Antibody Fv design against a Hymenobacter lapidiphilus hydrolase

The site on this Hymenobacter lapidiphilus hydrolase mixes acidic side chains and exposed loop backbone with prolines, histidines, methionines and phenylalanines. A binder has to cover the nonpolar surfaces while giving partners to the polar groups it shields from water.

Target sequence: MTPNRHGNYPCPCCGFYTLETPPDNTFDICPVCFWEDDGVQLGNPTYAGGANMLSLEQARQHFAQHGSCEPGMQPHVRRPLADELPD

Starting Fv: VH: EVKLEESGGGLVQPGGSMKLSCVASGFNFKSATMNWVRQSPEKGLEWVAEIKSKAMGYGTHYAESVKGRFTISRDDSKSSVYLQMNNLRPEDTGIYYCTRLGSKGLAYWGQGTLVTVSA VL: DIVLTQSPASLAVSLGQRATISCRASESLLELGYSLLNWFQQKPGQPPKLLIYSASNLESGVPARFSGSGSGTDFSLNIHPMEEDDIAMYFCQQDYQTPPTFGGGTKLEIK

Folding the sequences together gives this model.
Amino acid sequence: MTPNRHGNYPCPCCGFYTLETPPDNTFDICPVCFWEDDGVQLGNPTYAGGANMLSLEQARQHFAQHGSCEPGMQPHVRRPLADELPD
Amino acid sequence: EVKLEESGGGLVQPGGSMKLSCVASGFNFKSATMNWVRQSPEKGLEWVAEIKSKAMGYGTHYAESVKGRFTISRDDSKSSVYLQMNNLRPEDTGIYYCTRLGSKGLAYWGQGTLVTVSA
Amino acid sequence: DIVLTQSPASLAVSLGQRATISCRASESLLELGYSLLNWFQQKPGQPPKLLIYSASNLESGVPARFSGSGSGTDFSLNIHPMEEDDIAMYFCQQDYQTPPTFGGGTKLEIK
């Protein structure tokens, strides 16, 4: 997994470079979409009910349509910062 | 396993001050939004304050009943969240819980610390 | 703020029977097909413990005799069959908007 030029790694849900380390069951919460890095859900993208209510597949679709990984999270997220963008 | 441990409660007179602490483990504390919730017989469970992560700018929000009197803060190096309570009133009496916001709401709670405000 | 009204305030149920606890929200908790209401159990001297999230989803490790139903503004927690271990206070919580709010609680006892 390749970091961007700022040394940041992409969130599995939203794709923005918000993570300090590669996602690998770190339990980091992405500030852009609110996805929590649950290694079971990362390895099984259709599995719902881990650390995140929605599966990774559902969360990706929800982010694309509504701007967060799941319903109710809009007050708890923000737009990506300049150093969180892909190169 | 998520663990939250509150401390600092006790007996205090009206108008007094008290600082609560919560030490966290079992999750990435610096990326989490942390909260205080209190419980009393008269009002039940009542959200008190939140503090957002560093990545969210450490933003804070307060229940109207405590605004101007309480200050939430955090120290990410100690995995700790704090509640400074000033000008305490009898109605602030209750068990104070530290909680973490997640996908399933405020689902992770400590054991609580009792605050008694009485003359 | 969203007000959650629980009923009844107290309930006594015979072992093996069904307990039903209601929670009504002052406005809809429905967002994109998901009702953002959670149920908690609290035993004496303990913090609340999550039972049900998003109205009807059973949290891992919670016995299958617990179930949740409802959508929008009207919600129910069901316990069937009632067991002695289920004697506790039960609270609903909304996480639809800030601040999160809680129902007034229901004390469940054995008849």

All structures here are computed, and every change in binding is a prediction with no measurement behind it. Numbering is sequential along each chain and follows no antibody scheme. Binder residues are marked VH or VL, and unmarked residues belong to the target. Each round starts from the best design so far and is compared with it.

Round 1. When VH S31D is introduced into the starting design, predicted binding declines. In CDR-H1, VH S31 packs against target D28 and I29 and hydrogen bonds to the I29 backbone. Aspartate keeps these contacts but brings a negative charge close to D28, so repulsion is the likely cost. The mutation is dropped.

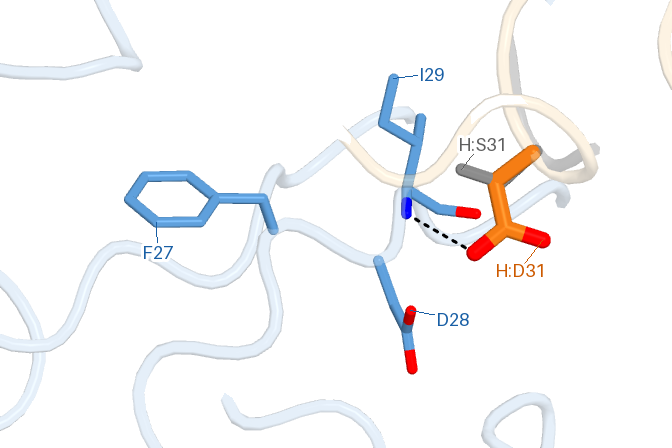
VH S31D beside target F27, D28 and I29, with the old side chain gray, the new one orange and target residues blue. Throughout, dashed lines are the polar contacts of just the one model drawn; the description keeps to bonds found in a majority of the models.

Round 2. VH K30V+S103M is predicted to be a far weaker binder and is discarded. VH K30 in CDR-H1 forms a salt bridge with target E20. VH S103 in CDR-H3 lies against N52 and hydrogen bonds to E70 and the M53 backbone. Neither new side chain can replace those polar interactions, but the variant cannot be placed reliably on the target, so its contacts are unknown and neither mutation can be singled out.

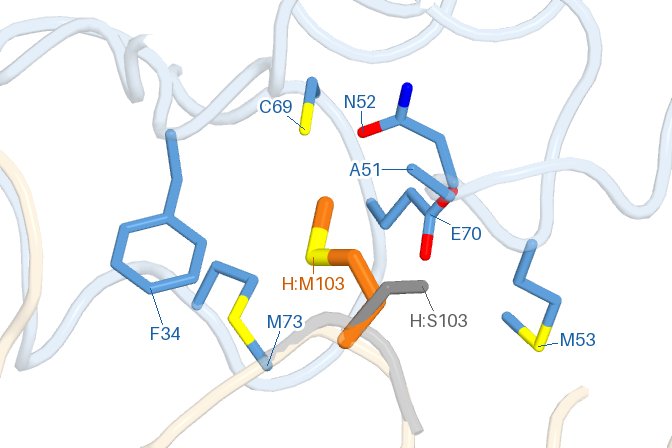
VH S103M with target F34, N52, M53, E70 and M73.

Round 3. For the VL L36E+Y53N variant, the computed strength of binding shrinks. VL position 36 in CDR-L1 still touches target P71, now with a charged side chain against a nonpolar ring. At framework position VL 53, asparagine hardly reaches target M53, which the tyrosine covers. Either change could be responsible, and neither is kept.

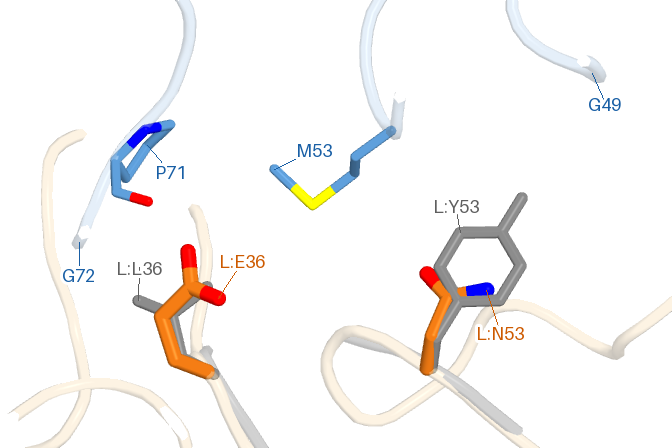
VL L36E+Y53N with target G49, M53, P71 and G72.

Round 4. The VH S103I variant is expected to bind less strongly than the best design so far. Isoleucine trades the serine's hydrogen bonds and N52 contact for packing against target F34, E70 and M73. A bulky, branched group may fit poorly here, particularly beside the E70 carboxylate. Serine stays.

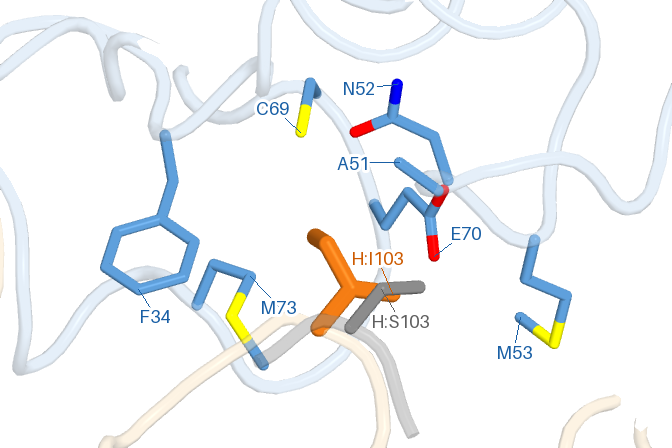
VH S103I among target F34, N52, M53, E70 and M73.

Round 5. Against the best design so far, VH S103A likely ties on predicted binding. Alanine keeps the contact with target N52 and gives up both hydrogen bonds. Those bonds therefore seem to add little overall, which points to size or shape as the trouble with isoleucine. A tie is not carried forward.

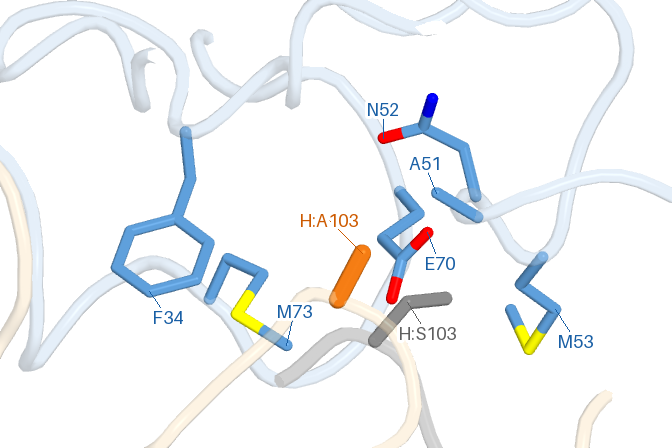
VH S103A near target N52, M53 and E70.

Round 6. Per the model, binding after VL L32Y moves upward. This CDR-L1 leucine rests on target H62 and H66, both in helix. Tyrosine keeps those contacts and also reaches P71. Aromatic rings pack well against histidine and proline, which may explain the gain. The variant becomes the best design so far.

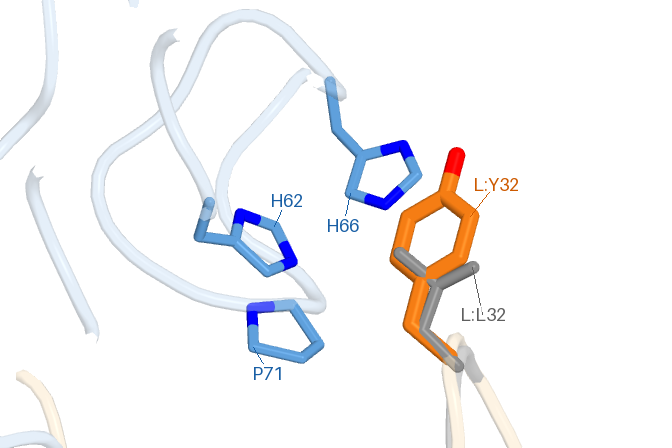
VL L32Y with target H62, H66 and P71.

Round 7. With VL Y32L+Y53K introduced, predicted binding holds steady. The restored leucine touches only target H66, while lysine takes over the tyrosine's packing on M53, presumably through its long carbon chain. In CDR-H3, VH R100 and S103 pick up new hydrogen bonds, though the serine loses its bond to M53. Since the reversal alone should cost something, lysine may be compensating. Both tyrosines stay.

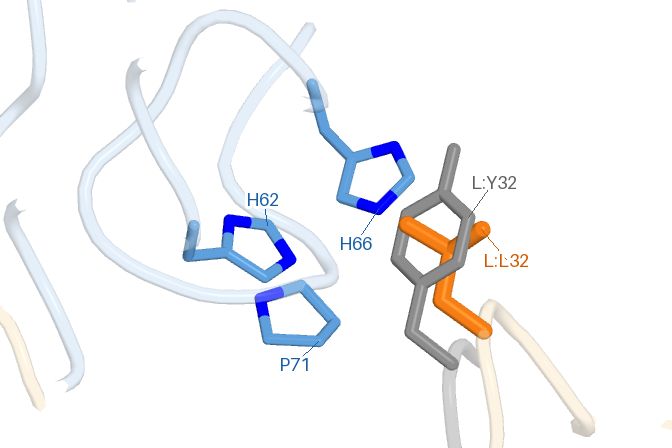
VL Y32L with target H62, H66 and P71.

Round 8. VL Y53D is modelled as a weaker binder and is set aside. Aspartate only grazes target M53, and VH K104 loses its hydrogen bond to the G49 backbone. Taken with the asparagine and lysine variants, this suggests that VL position 53 needs enough length to cover the methionine, though not necessarily a ring.

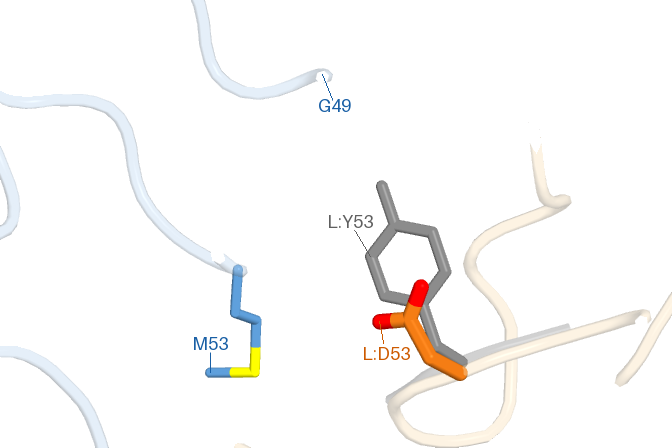
VL Y53D near target G49 and M53.

Round 9. For VH S31Y+VL S54Y, predicted binding strength falls. VH Y31 still lies against target D28 and hydrogen bonds to the E20 backbone, but gives up both interactions with I29. In CDR-L2, VL Y54 turns a marginal touch on M53 into packing and bonds to the P71 backbone. Meanwhile VH S103 loses its original contacts and bonds to the A51 backbone instead. The large rings may disturb the surrounding fit, but their effects cannot be separated. Neither is retained.

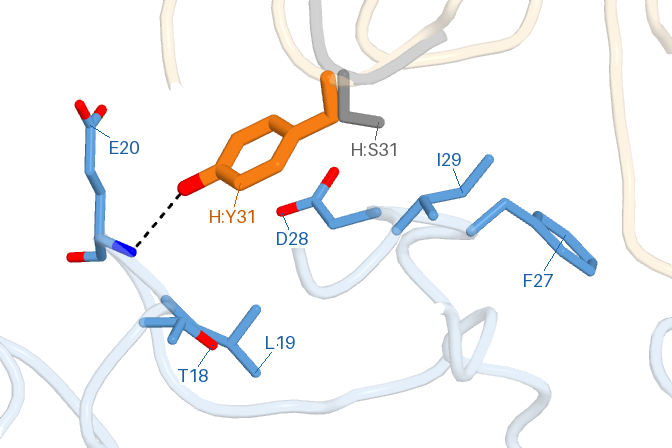
VH S31Y with target E20, D28 and I29.

Round 10. The VL E31D variant is computed to bind about as strongly as the best design so far. The shorter acid in CDR-L1 preserves both the packing on target P71 and the hydrogen bond to the G72 backbone, so the extra methylene appears unimportant. Glutamate remains.

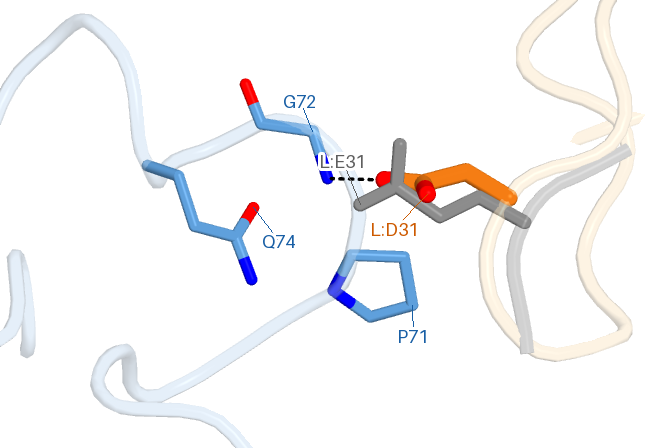
VL E31D beside target P71 and G72.

Round 11. VH S103P likely wins on predicted binding. Proline gives up the serine's hydrogen bonds and packs against target F34, E36 and N52. VH K104 gains contact with N52 and VL S54 with M53, while a few contacts lapse, including that of VL Y32 with P71. The compact ring may fill the space and stiffen CDR-H3 in a suitable shape. This is now the best design so far.

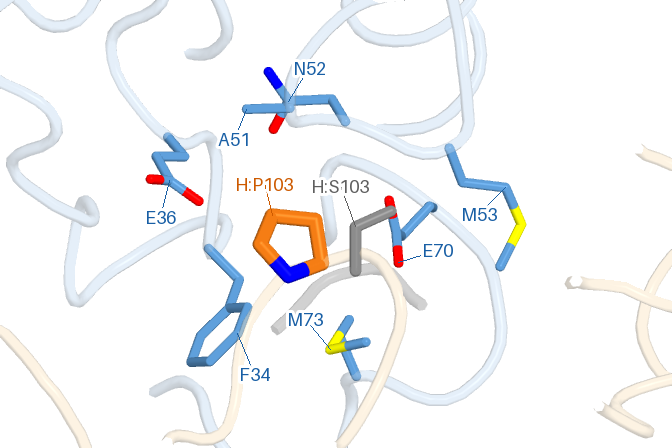
VH S103P among target F34, E36, N52, M53 and E70.

Round 12. Per the model, VH N28T moves binding neither up nor down. This CDR-H1 asparagine packs against target D28 and hydrogen bonds to it. Threonine keeps the packing but bonds to the T26 backbone, and VH S31 supplies a bond to D28 instead. The exchange looks even, and asparagine stays.

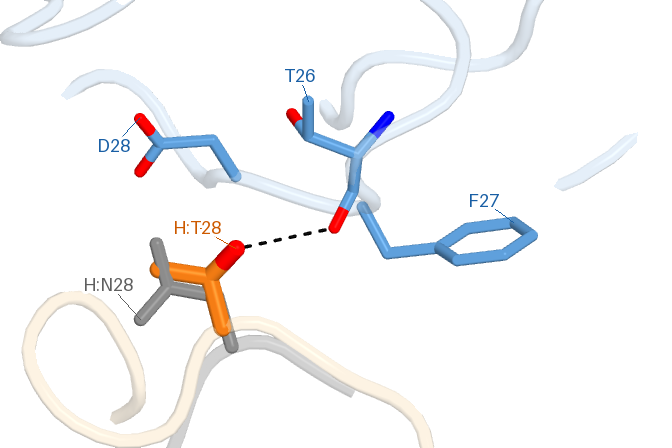
VH N28T with target T26, F27 and D28.

Round 13. When VH P103Q is introduced, predicted binding declines. Glutamine hydrogen bonds to the target F34 backbone and touches F34, N52 and E70. However, the proline's contact with E36 goes, as do the neighbouring contacts of VH K104 with N52 and VL S54 with M53. A new hydrogen bond apparently cannot offset a longer, more flexible side chain. Proline is retained.

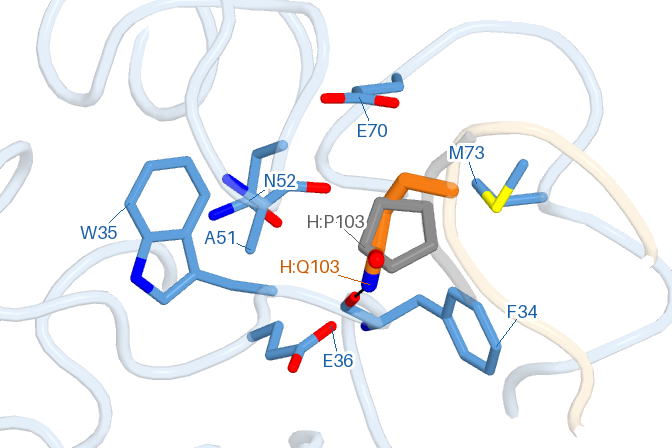
VH P103Q with target F34, E36, N52 and E70.

Round 14. VH S31T+VL Y32E is predicted to be an equally effective binder. Threonine keeps the hydrogen bond to the target I29 backbone and rests against D28 without adding charge. Glutamate maintains packing on H62 and H66, reaches P71 and hydrogen bonds to H62. The histidines may thus accept a polar partner as well as a ring, although the two mutations could mask each other. The pair is not adopted.

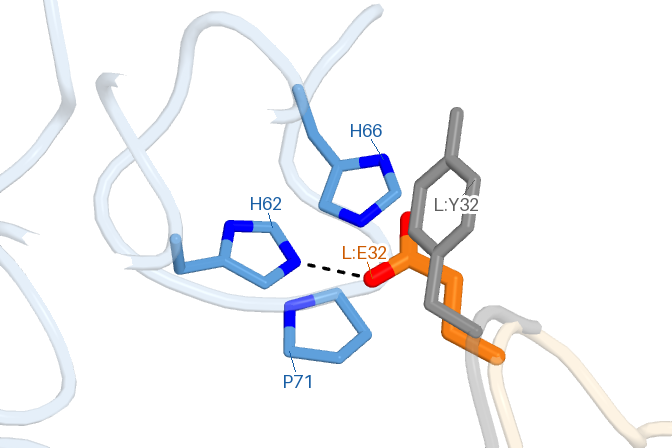
VL Y32E with target H62, H66 and P71.

Round 15. For VH T33F+VL T98P, the computed strength of binding grows. VH T33 in CDR-H1 has no persistent target contact, whereas phenylalanine packs against F34 and H76. In CDR-L3, proline settles against target P75, which the threonine only brushes. VH K104 also gains contact with G49, while VH P103 loses F34. Covering unused ring surfaces plausibly explains the gain, but the credit belongs to the pair. Both enter the best design so far.

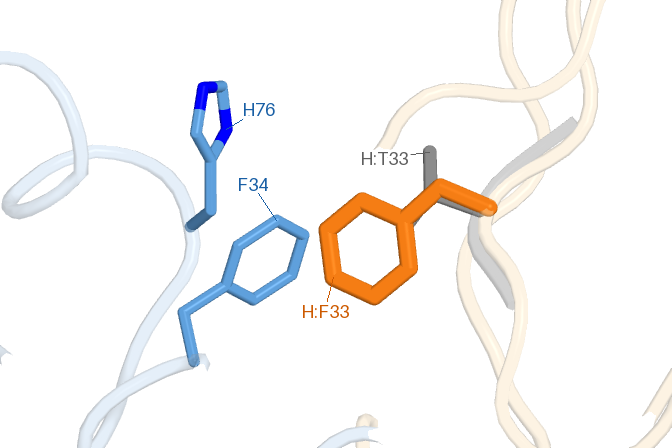
VH T33F with target F34 and H76.

Round 16. The VL L36F variant is expected to bind far less strongly than the best design so far. Phenylalanine keeps the leucine's contact with target P71 and adds G72. Across the VH–VL junction, however, VH K104 loses its hydrogen bond to G49 and its packing on G49 and M53. The larger ring may displace CDR-H3, costing much more than it adds. Leucine stays.

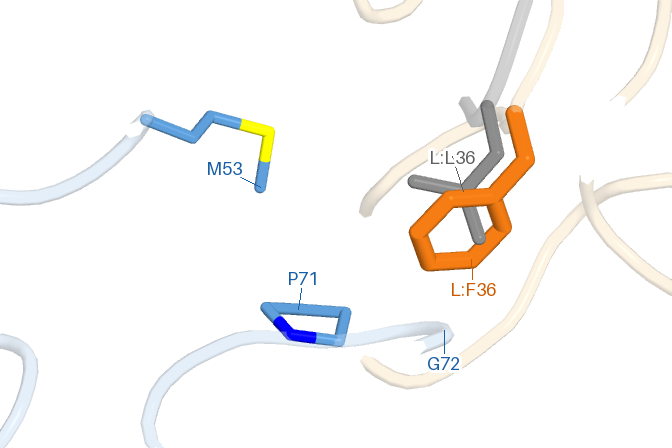
VL L36F near target M53, P71 and G72.

Round 17. VL E31S likely ties on predicted binding. Serine makes only glancing contact with target P71 and G72 and loses the backbone hydrogen bond. Together with the aspartate result, this suggests that the position contributes little despite the glutamate's contacts. The best design so far is unchanged.

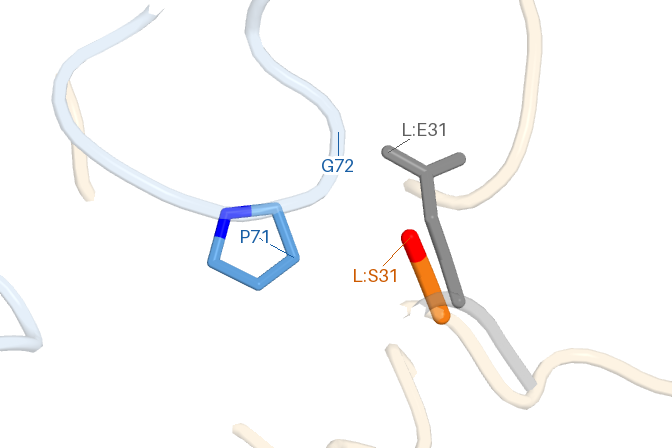
VL E31S beside target P71 and G72.

Round 18. Per the model, binding after VH P103A+VL P98L moves downward. Alanine keeps target N52 but loses E36, and leucine still packs on P75. A cost at VH 103 fits the earlier results, where alanine matches serine and proline beats it. Either loop may also become more flexible, so the loss cannot be assigned to one mutation. Both prolines stay.

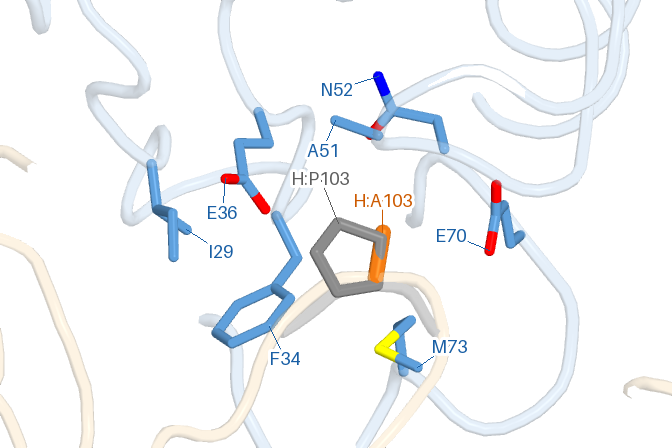
VH P103A with target F34, E36 and N52.

The best design overall comes from round 15 and carries VH T33F+S103P and VL L32Y+T98P. Its predicted binding is far better than that of the starting design, and its interface is modelled with confidence.

Final Fv: VH: EVKLEESGGGLVQPGGSMKLSCVASGFNFKSAFMNWVRQSPEKGLEWVAEIKSKAMGYGTHYAESVKGRFTISRDDSKSSVYLQMNNLRPEDTGIYYCTRLGPKGLAYWGQGTLVTVSA VL: DIVLTQSPASLAVSLGQRATISCRASESLLEYGYSLLNWFQQKPGQPPKLLIYSASNLESGVPARFSGSGSGTDFSLNIHPMEEDDIAMYFCQQDYQPPPTFGGGTKLEIK

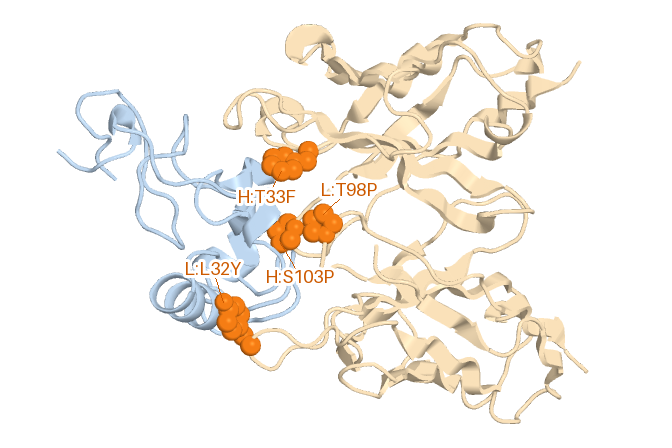
The final complex, with the target pale blue, the binder pale orange and side chains that differ from the start as orange spheres.

The predictions favor a binder that covers this target's ring side chains. That means tyrosine at VL 32 against H62 and H66, and, as a pair, phenylalanine at VH 33 against F34 and H76 with proline at VL 98 against P75. VH 103 needs a compact residue beside E36 and N52, with proline the best of those tried. Target M53 calls for a long side chain at VL 53, such as tyrosine or possibly lysine, and P71 for leucine at VL 36. VH 31 suits a small, neutral residue that bonds to the I29 backbone.

The final model also retains salt bridges from VH K30 to E20 and VH R100 to E36, backbone bonds from VH K104 to G49 and G50, and packing by VH M56 and L101, though no round tests these individually. VH 28 and VL 31 tolerate the polar replacements tried. The predictions argue against an acid at VH 31 next to D28, long or bulky residues at VH 103, short polar ones at VL 53, and phenylalanine at VL 36.